The target is an AbrB family transcriptional regulator from Lactobacillaceae.

Target sequence (residues named without a prefix): MKKVEFNEIDTNKFDVYVDEDRYGTLEFDKEQNCWVLWPDSIDDGISYFDDLQETKETITDELND

Starting antibody Fv (heavy chain H: and light chain L:, each numbered sequentially): VH: EVKLDETGGGLVQPGRPMKLSCVASGFILGRHHFNWVRQSPEKGLEWVAQIGDEYQNYETYYSDSVKGRFTISRDDSKSSVYLQMNNLRVEDMGIYYCTGGVFVFGYWGQGTSVTVSS VL: DVVMTQTPLSLPVSLGDQASISCRSSQSLVDSSGYTYLRWYLQKPGQSPKVLIYKVSNRASGVPDRFSGSGSGTDFTLKISRVEAEDLGVYFCSQSSHGQTTFGGGTKLEIK

Here is the predicted structure of the unmutated complex.
Amino acid sequence: MKKVEFNEIDTNKFDVYVDEDRYGTLEFDKEQNCWVLWPDSIDDGISYFDDLQETKETITDELND
Amino acid sequence: EVKLDETGGGLVQPGRPMKLSCVASGFILGRHHFNWVRQSPEKGLEWVAQIGDEYQNYETYYSDSVKGRFTISRDDSKSSVYLQMNNLRVEDMGIYYCTGGVFVFGYWGQGTSVTVSS
Amino acid sequence: DVVMTQTPLSLPVSLGDQASISCRSSQSLVDSSGYTYLRWYLQKPGQSPKVLIYKVSNRASGVPDRFSGSGSGTDFTLKISRVEAEDLGVYFCSQSSHGQTTFGGGTKLEIK
């Protein structure tokens, strides 16, 4: 099971790590009213929920699939 | 490559309905909000409507100028977004763009023209 | 709603010139989180708009570094350090910091 960590680096902004490797950034987007994950490996983002905890849980689940 | 292709525009009489479609392809991540934005010479660019994805429970939002007359919807199995426009008015005419992406208005289709004339 | 006012309406230039386009909002665009959701777009003739700058000063992917955005509060500026033929068209700003998204009226960048 992969260890997914969310380290807050600014208001509404987190660095995301998978097994201690940097994966990308998670940032709240007030225009869409949701959290957006920005993987370092992709030139795009992924929209999630407006709730941070639900977003973290869903990201963790998806990365462990 | 990301593409948004609008269809369904044309000539319509005031008071009549029209339905626009937008087919979305090439989105790397597959989960985006979608918007309709229209452009006319008199009013410029105007935001019309937004629909969220599955994680937003497909919530919809409308500009005050269209609320109660227009309905945005989507069918993710067909990668499509729709705009049902009822009771069209002359002030609704313009080019209608489907937009999407995490930059909000980051990707735009080519637009479909809506002419409202008697 | 927030009114976005662009100046000038038309900006004639020679290729290689510096160009500067202004966007002013009817109220401050700083939201409670400190972010300013101010964008710039270019619409080339016969095309749909394309985003150039987001959050005031961040260039979208593939946008050359001769484009720069700046400003705060109610006053925002897009600069093009050396205009090229591919830069010609109509530039729009937009705000999403307060209420519904609103767009500026546009600035046409054209050859003298």
């Amino acid at each position: 099971m992969k260890k997914v960590e969310f380290n807050e680096i600014d208001t509404n902004k987190f660095d995301v790590y998978v097994d201690e490797d940097r994966y990308g950034t998670l940032e709240f987007d007030k225009e869409q009213n949701c959290w957006v994950l920005w993987p370092d490996s992709i030139d795009d983002g992924i929209s999630y929920f407006d709730d941070l905890q639900e977003t973290k849980e869903t990201i963790t689940d998806e990365l462990n699939d | 490559e990301v593409k948004l292709d609008e269809t369904g525009g044309g000539l319509v009489q005031p008071g009549r309905p029209m339905k626009l479609s937008c087919v979305a392809s090439g989105f790397i991540l597959g989960r985006h909000h979608f918007n309709w934005v229209r452009q006319s010479p008199e009013k410029g660019l105007e935001w019309v409507a937004q629909i969220g994805d599955e994680y937003q429970n497909y919530e919809t939002y409308y500009s005050d100028s269209v609320k109660g007359r227009f309905t945005i919807s989507r069918d993710d199995s067909k990668s499509s977004v729709y705009l049902q426009m009822n009771n069209l008015r002359v002030e609704d005419m313009g080019i209608y763009y489907c937009t999407g992406g995490v930059f909000v208005f980051g990707y735009w289709g080519q637009g479909t023209s809506v002419t409202v004339s008697s | 709603d927030v009114v976005m006012t662009q100046t000038p309406l038309s900006l004639p230039v020679s290729l290689g010139d510096q160009a500067s386009i202004s966007c002013r909002s009817s109220q401050s665009l700083v939201d409670s989180s400190g972010y300013t959701y101010l964008r710039w777009y270019l619409q080339k003739p016969g095309q749909s708009p394309k985003v150039l700058i987001y959050k005031v000063s961040n260039r979208a992917s593939g946008v050359p570094d001769r484009f720069s955005g700046s400003g705060s509060g109610t006053d925002f500026t897009l600069k093009i350090s050396r205009v090229e033929a591919e830069d010609l068209g109509v530039y729009f700003c937009s705000q999403s910091s307060h209420g519904q998204t609103t767009f500026g009226g546009g600035t046409k960048l054209e050859i003298k």

Nothing here is measured: all structures and outcomes are computed predictions.

Q: What does L:Asp31Asn do in CDR-L1?

A: Computed binding goes down. L:Asp31 forms a salt bridge with the target's Lys30, and asparagine keeps the shape but drops the charge. That loss is the likely cause, though the candidate cannot be placed reliably on the target. The starting design remains the reference, the best design so far.

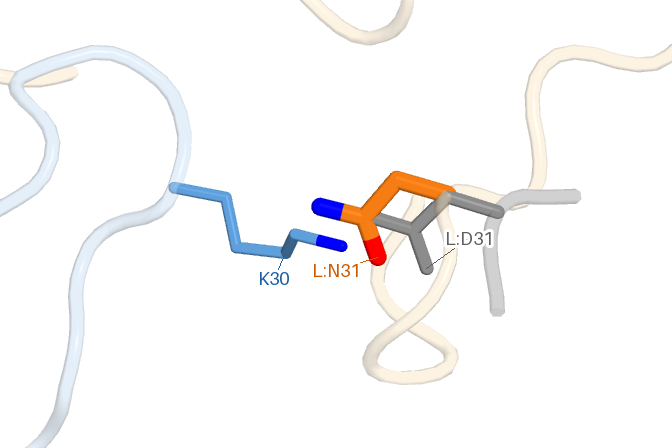
L:Asp31Asn near Lys30, overlaid on the earlier pose, with the old side chain gray, the new one orange and the target blue. Each close-up shows one of several predicted models, with close polar atoms joined by dashes; the text counts only contacts that most of the models share.

Q: What happens when H:Ile28Thr is paired with L:Arg39Pro?

A: The pair sends computed binding down. In the reference, H:Ile28 of CDR-H1 rests against Ile42, and L:Arg39 of CDR-L1 forms a salt bridge with Glu31. Threonine is less hydrophobic, while proline is uncharged and constrains the backbone. Either could hurt, and the new pose is too uncertain to interpret.

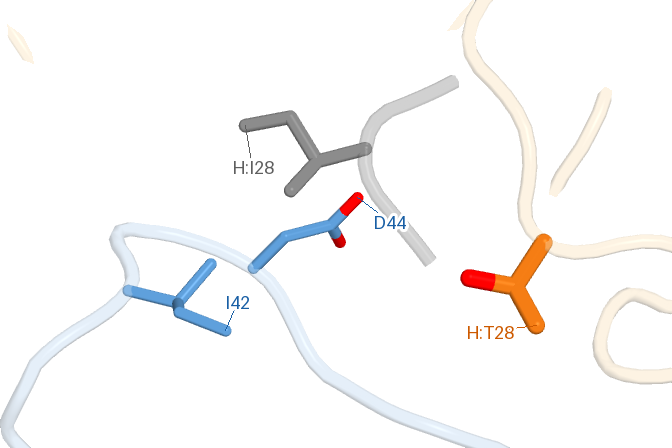
H:Ile28Thr near Ile42 and Asp44, overlaid on the earlier pose.

Q: How does H:Leu29Ile fare in CDR-H1?

A: Computed binding stays about level. Neither isomer keeps a steady contact with the target, which may explain the tolerance. Nearby, H:Arg31 gains a hydrogen bond to the Ser47 backbone without evident benefit, and the swap is not kept.

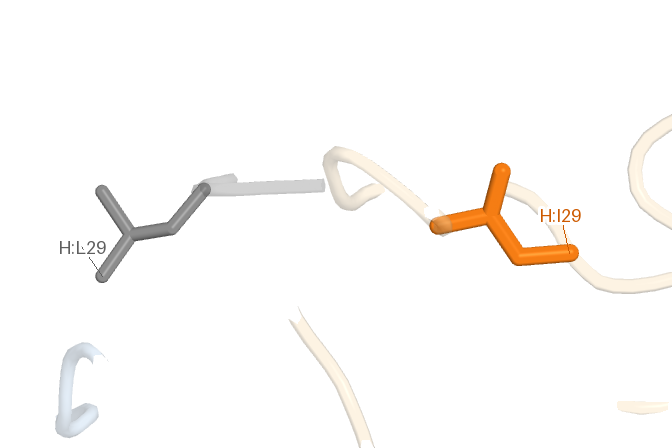
H:Leu29Ile, with the old binder overlaid on the new pose and no target residue near enough to draw.

Q: What comes of H:Arg31Ser and H:His33Phe, both in CDR-H1?

A: Computed binding goes up sharply, and this candidate becomes the reference. H:Arg31 lies against Ile46 and forms a salt bridge with Glu62, whereas serine only grazes Gly45, Ile46 and Ser47. H:Phe33 gives up histidine's hydrogen bond to Gln32 but extends its packing from Gln32 to Cys34 and Ser47.

The backbones of H:Ile28 and H:Leu29 also gain hydrogen bonds to Asp44, and H:Tyr55 reaches Ile46. A smaller residue and a broader nonpolar ring may let the loop settle closer, although their effects cannot be separated.

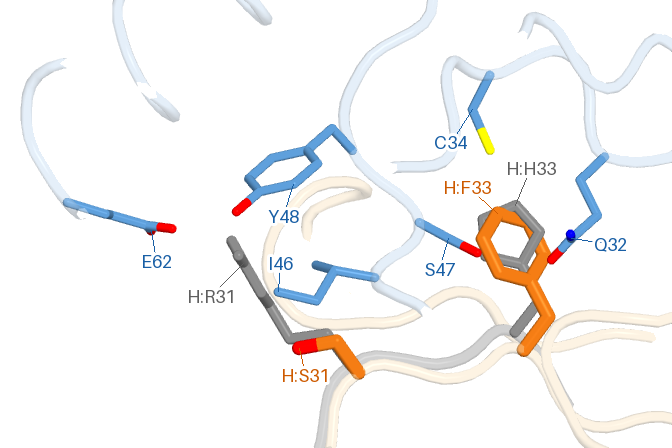
H:His33Phe and H:Arg31Ser with Gln32, Cys34, Ile46, Ser47, Tyr48 and Glu62.

Q: What is the effect of H:Gly52Arg in CDR-H2?

A: It takes computed binding up and is carried forward. Glycine has no lasting contact here, while arginine hydrogen-bonds to the Gln32 backbone, plausibly because its long side chain brings a donor within reach. Elsewhere, H:Tyr55 picks up packing against Thr58, and L:Tyr37 loses its hydrogen bond to the Lys30 backbone.

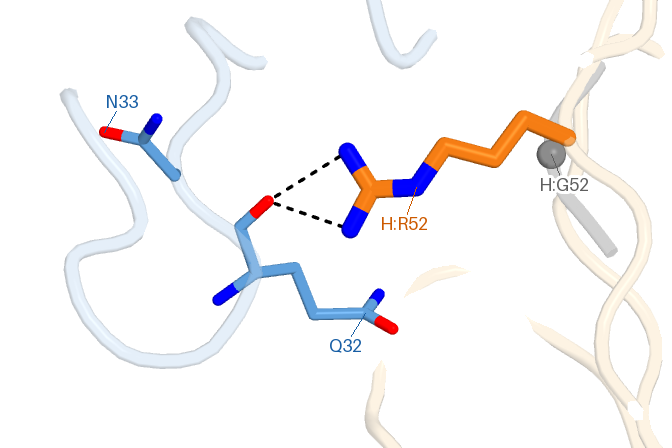
H:Gly52Arg beside Gln32 and Asn33.

Q: What does H:Val104Gly do in CDR-H3?

A: Computed binding goes down steeply. Valine sits against Glu31 and Gln32, and the candidate has no dependable pose. Glycine removes the side chain and loosens the backbone, so the loop probably loses packing, shape or both.

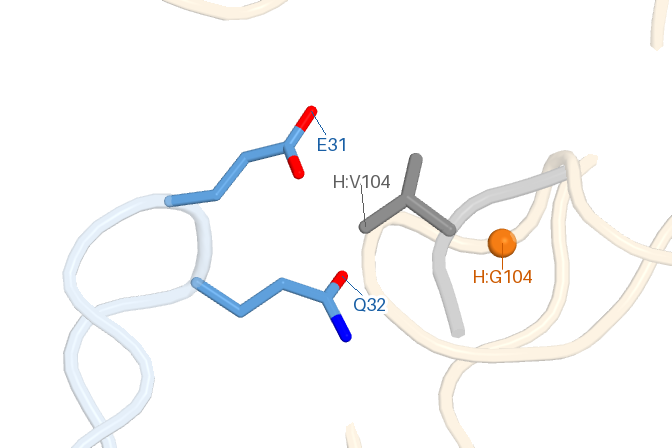
H:Val104Gly near Glu31 and Gln32, overlaid on the earlier pose.

Q: How do H:Ser31Val, H:Val102Ala and L:Ser33Asp fare together?

A: Computed binding goes up, and all three enter the reference. H:Ser31 makes a backbone-to-backbone hydrogen bond with Ser47, while valine offers nonpolar packing against Ile46. In CDR-H3, H:Ala102 gives up Val36, keeps Trp38 and Gly45, and bonds to Asp44 through its backbone. In CDR-L1, L:Asp33 turns a glancing contact with Lys30 into a salt bridge.

These gains appear to outweigh the lost backbone bonds from H:Ile28 and H:Leu29 to Asp44, but no single swap can take the credit.

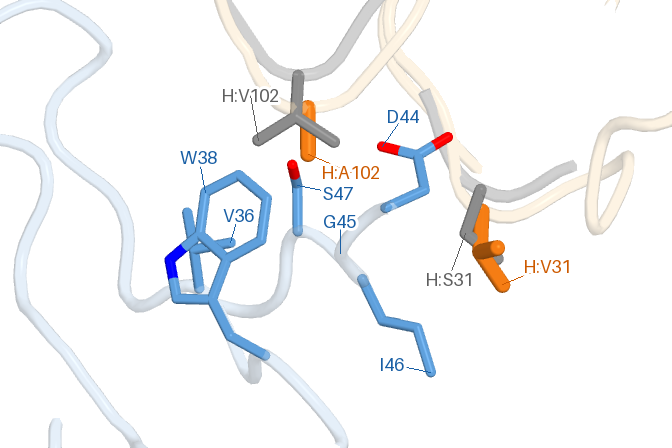
H:Val102Ala and H:Ser31Val with Val36, Trp38 and Asp44 through Ser47.

Q: What follows from H:Phe103Ile, L:Ser32Asp and L:Asp33Tyr?

A: Computed binding goes down by a wide margin. L:Tyr33 still lies against Lys30 but cannot form the salt bridge. L:Asp32 does not take over that role, and loses even serine's light touch on Lys30. In CDR-H3, H:Ile103 packs against Trp38, which phenylalanine only brushes.

H:Gln50 loses its hydrogen bond to Gln32, the H:Ala102 backbone switches from Asp44 to Gln32, and L:Tyr37 regains the Lys30 backbone. The lost charge pair is a plausible contributor, though it is not isolated.

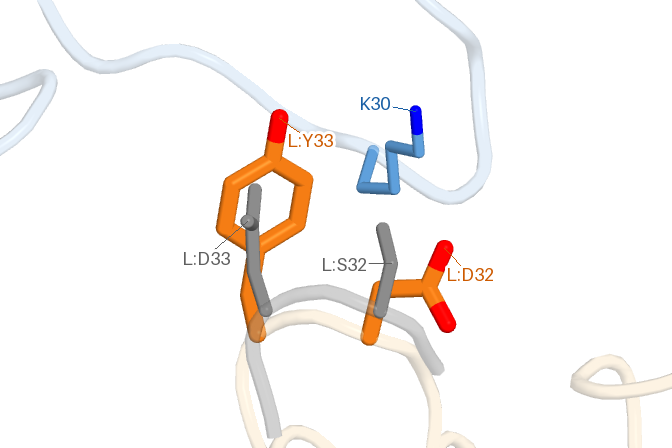
L:Asp33Tyr and L:Ser32Asp beside Lys30.

Q: What about H:Phe27Arg, H:His32Lys and H:Gly101Tyr?

A: Together they drive computed binding far down. All three original residues sit near Asp44: H:His32 of CDR-H1 hydrogen-bonds to it, while H:Phe27 in the same loop and H:Gly101 in CDR-H3 just reach it. Positive charges might seem suited to an aspartate, but the new side chains may disrupt a close fit. Without a trustworthy pose, that remains a guess.

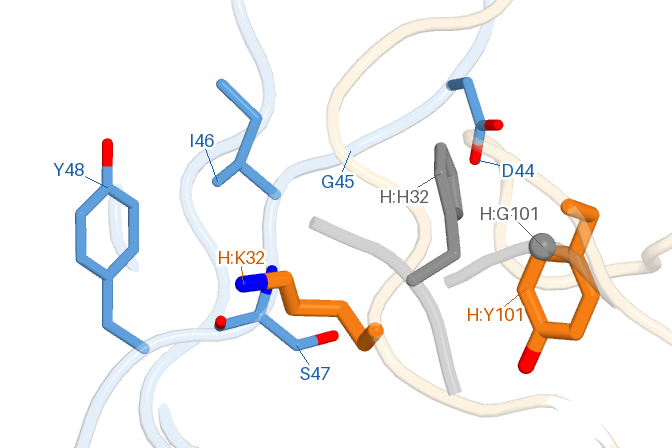
H:His32Lys and H:Gly101Tyr near Asp44 through Tyr48, overlaid on the earlier pose.

Q: What does H:Gln56Met change in CDR-H2?

A: Computed binding goes down. Glutamine's amide hydrogen-bonds to the Tyr48 backbone, whereas methionine, similar in length but nonpolar, leans on Phe49. The new packing apparently does not repay the lost bond to this target strand.

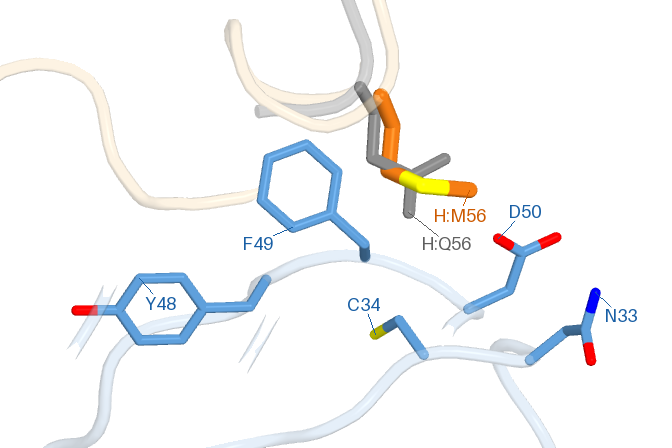
H:Gln56Met with Asn33, Cys34, Tyr48, Phe49 and Asp50.

Q: How does a candidate with H:Phe33Met, H:Gln50Met and H:Tyr107Phe compare?

A: Its computed binding goes down heavily. H:Met33 keeps Gln32 but lacks the ring's contacts with Cys34 and Ser47. H:Met50 in CDR-H2 loses the hydrogen bond to Gln32. H:Phe107 in CDR-H3, lacking a hydroxyl, trades a bond to the Asp43 backbone for packing against Asp44. Any of these losses could matter, and a new bond from the H:Ala102 backbone to Gln32 does not rescue the candidate.

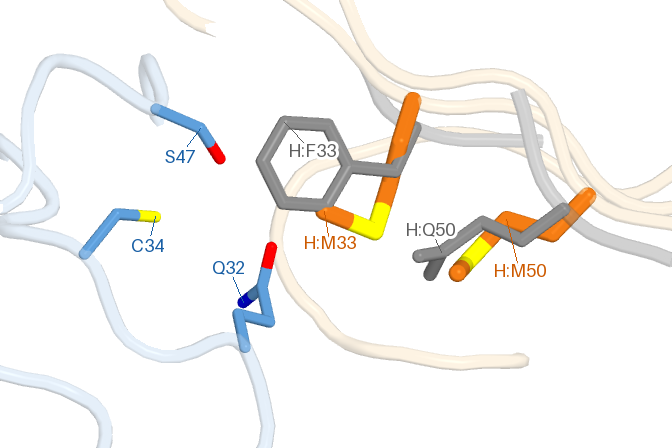
H:Phe33Met and H:Gln50Met with Gln32, Cys34 and Ser47.

Q: What happens with H:Phe33His plus H:Val104Gly?

A: Computed binding goes down a long way, and no clear pose emerges. The swaps replace the phenyl ring covering Gln32, Cys34 and Ser47 and remove the valine against Glu31 and Gln32. Since H:Val104Gly alone causes a large drop in an earlier reference, this says little about histidine itself.

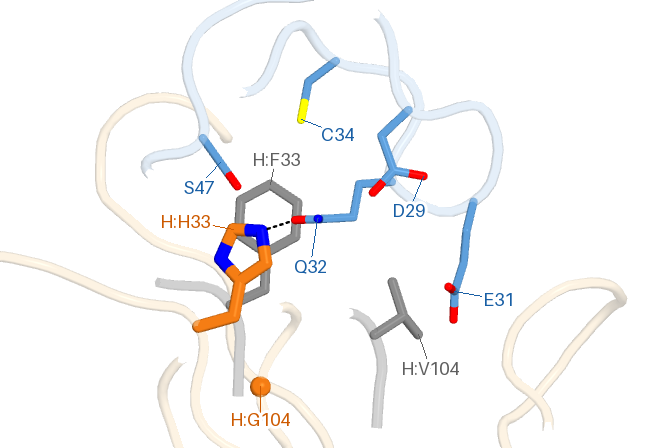
H:Phe33His and H:Val104Gly with Asp29, Glu31, Gln32, Cys34 and Ser47.

Q: Where do H:Val31Phe, H:Tyr55Lys and H:Phe103Trp lead?

A: They bring computed binding down sharply. H:Phe31 loses valine's contact with Ile46, perhaps because it is too bulky. In CDR-H2, H:Lys55 still meets Tyr48 and Phe49 but loses tyrosine's packing against Thr58 and hydrogen bond to Glu62, with no salt bridge in return. H:Trp103 makes fuller contact with Trp38.

Elsewhere, H:Gln50 loses its bond to Gln32 and L:Asp33 its packing against Lys30, while H:Ala102 switches from Asp44 to Gln32 and L:Lys55 pairs with Glu27. The blame cannot be assigned to one swap.

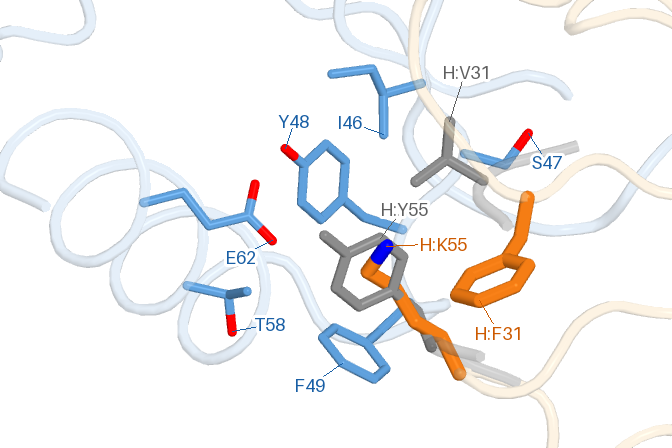
H:Tyr55Lys and H:Val31Phe with Ile46 through Phe49, Thr58 and Glu62.

Q: What does H:Val104Gly do alone in the current reference?

A: Once again computed binding goes far down, leaving the pose uncertain. Valine still rests on Glu31 and Gln32 in this reference, so the need for a side chain here seems to persist even with alanine nearby at H:102.

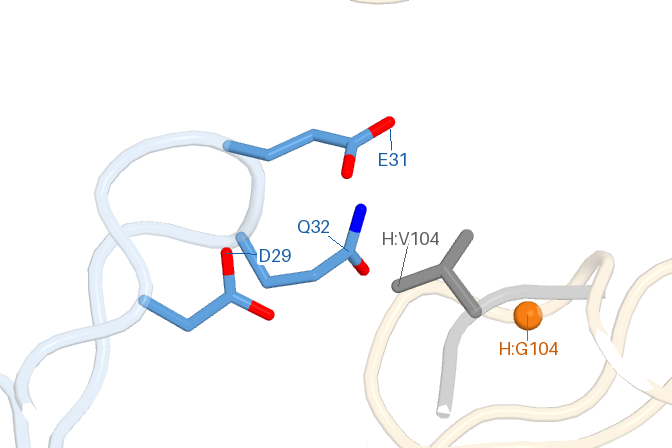
H:Val104Gly near Asp29, Glu31 and Gln32, overlaid on the earlier pose.

Q: What results from H:Phe33Trp, H:Asp53Tyr and H:Tyr55Ile?

A: Computed binding goes down greatly. H:Trp33 contacts Glu31 and Gln32, leaving Cys34 and Ser47. In CDR-H2, H:Tyr53 loses aspartate's faint contact with Ser47, and H:Ile55 retains only Phe49. The hydrogen bonds from H:Gln50 and H:Arg52 to Gln32, and from H:Gln56 to Tyr48, all disappear.

H:Phe103, H:Tyr107 and L:Tyr37 gain contacts with Trp38, Asp44 and Lys30 respectively, but the pattern suggests that CDR-H2 is dislodged.

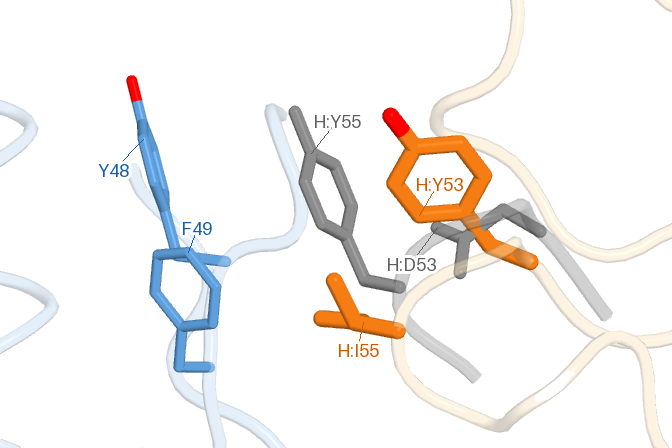
H:Tyr55Ile and H:Asp53Tyr near Tyr48 and Phe49, with the old binder overlaid on the new pose.

Q: What do H:Asp53Asn, H:Gly106Gln and L:Ser97Tyr do together?

A: Computed binding goes up, making this the new reference. H:Asn53 hydrogen-bonds to the Ser47 backbone, where aspartate hardly makes contact, possibly because an amide can donate a hydrogen bond. H:Gln106 in CDR-H3, like glycine, has no steady target contact, and L:Tyr97 in CDR-L3 newly skims Lys30.

H:Ala102 moves its backbone bond from Asp44 to Gln32, while H:Gln50 loses its bond to Gln32 and H:Val104 its packing there. Asparagine offers the most visible explanation, but it is not tested alone.

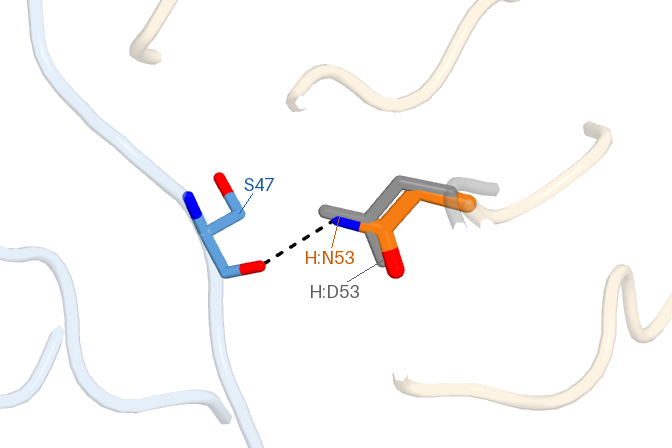
H:Asp53Asn beside Ser47.

Q: How does H:Ile28Asp fare in CDR-H1?

A: Computed binding is essentially unchanged, so the reference keeps isoleucine. H:Ile28 bonds to Asp44 through its backbone, whereas aspartate makes only marginal contact. The contacts do not explain why losing that bond, and bringing like charges together, costs so little.

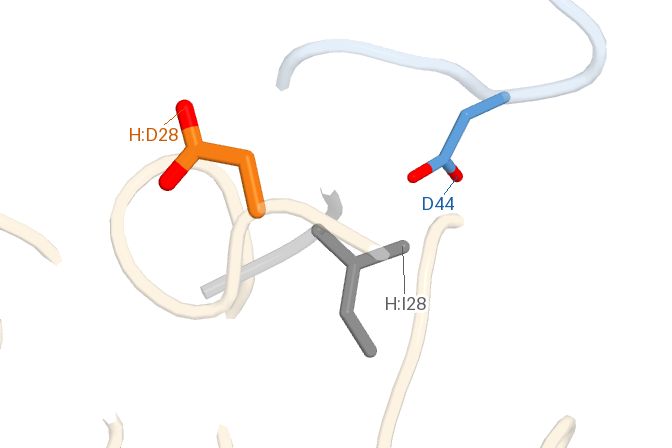
H:Ile28Asp beside Asp44.

The best design overall carries H:Arg31Val (by way of serine), H:His33Phe, H:Gly52Arg, H:Asp53Asn, H:Val102Ala, H:Gly106Gln, L:Ser33Asp and L:Ser97Tyr. Its computed binding is far above that of the start, and its interface is predicted with confidence.

Final sequence: VH: EVKLDETGGGLVQPGRPMKLSCVASGFILGVHFFNWVRQSPEKGLEWVAQIRNEYQNYETYYSDSVKGRFTISRDDSKSSVYLQMNNLRVEDMGIYYCTGGAFVFQYWGQGTSVTVSS VL: DVVMTQTPLSLPVSLGDQASISCRSSQSLVDSDGYTYLRWYLQKPGQSPKVLIYKVSNRASGVPDRFSGSGSGTDFTLKISRVEAEDLGVYFCSQSYHGQTTFGGGTKLEIK

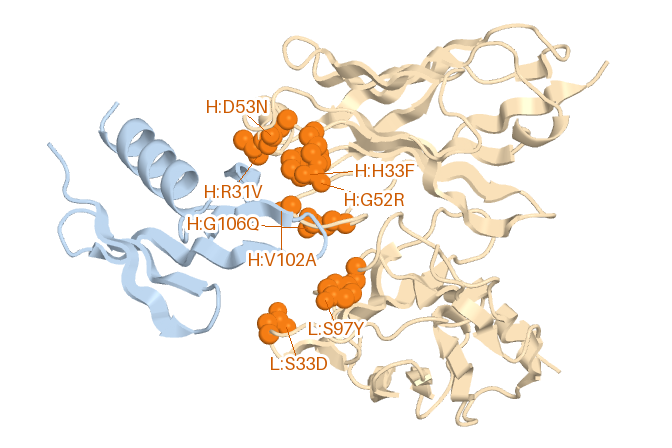
The whole final complex, with the target pale blue, the binder pale orange and side chains that differ from the start as orange spheres.

Against this target, the predictions favor a heavy chain that follows the stretch from Asp44 to Phe49 closely and bonds to its backbone. That means a compact residue at H:31, and polar partners in H:His32 for Asp44 and Gly45, H:Asn53 for Ser47 and H:Gln56 for Tyr48. H:Arg52 adds a long reach to the Gln32 backbone. Packing comes from H:Phe33 across Gln32, Cys34 and Ser47, a small H:Ala102 against Trp38, H:Val104 against Glu31, and H:Tyr55, which spans Tyr48, Phe49 and Thr58 while bonding to Glu62.

On the light chain, the predictions favor matching charges: acidic L:Asp31, and possibly L:Asp33, for Lys30, and basic L:Arg39 and L:Lys55 for Glu31 and Glu27, with L:Tyr37 lying over Lys30 and Glu31.

Single swaps argue against glycine at H:104 or H:52, removing the charge at L:31, and replacing the H:56 amide with methionine. Combined swaps argue, less firmly, against bulky residues at H:31 and H:53, replacing H:Phe33 or H:Tyr55, and crowding the loops around Asp44.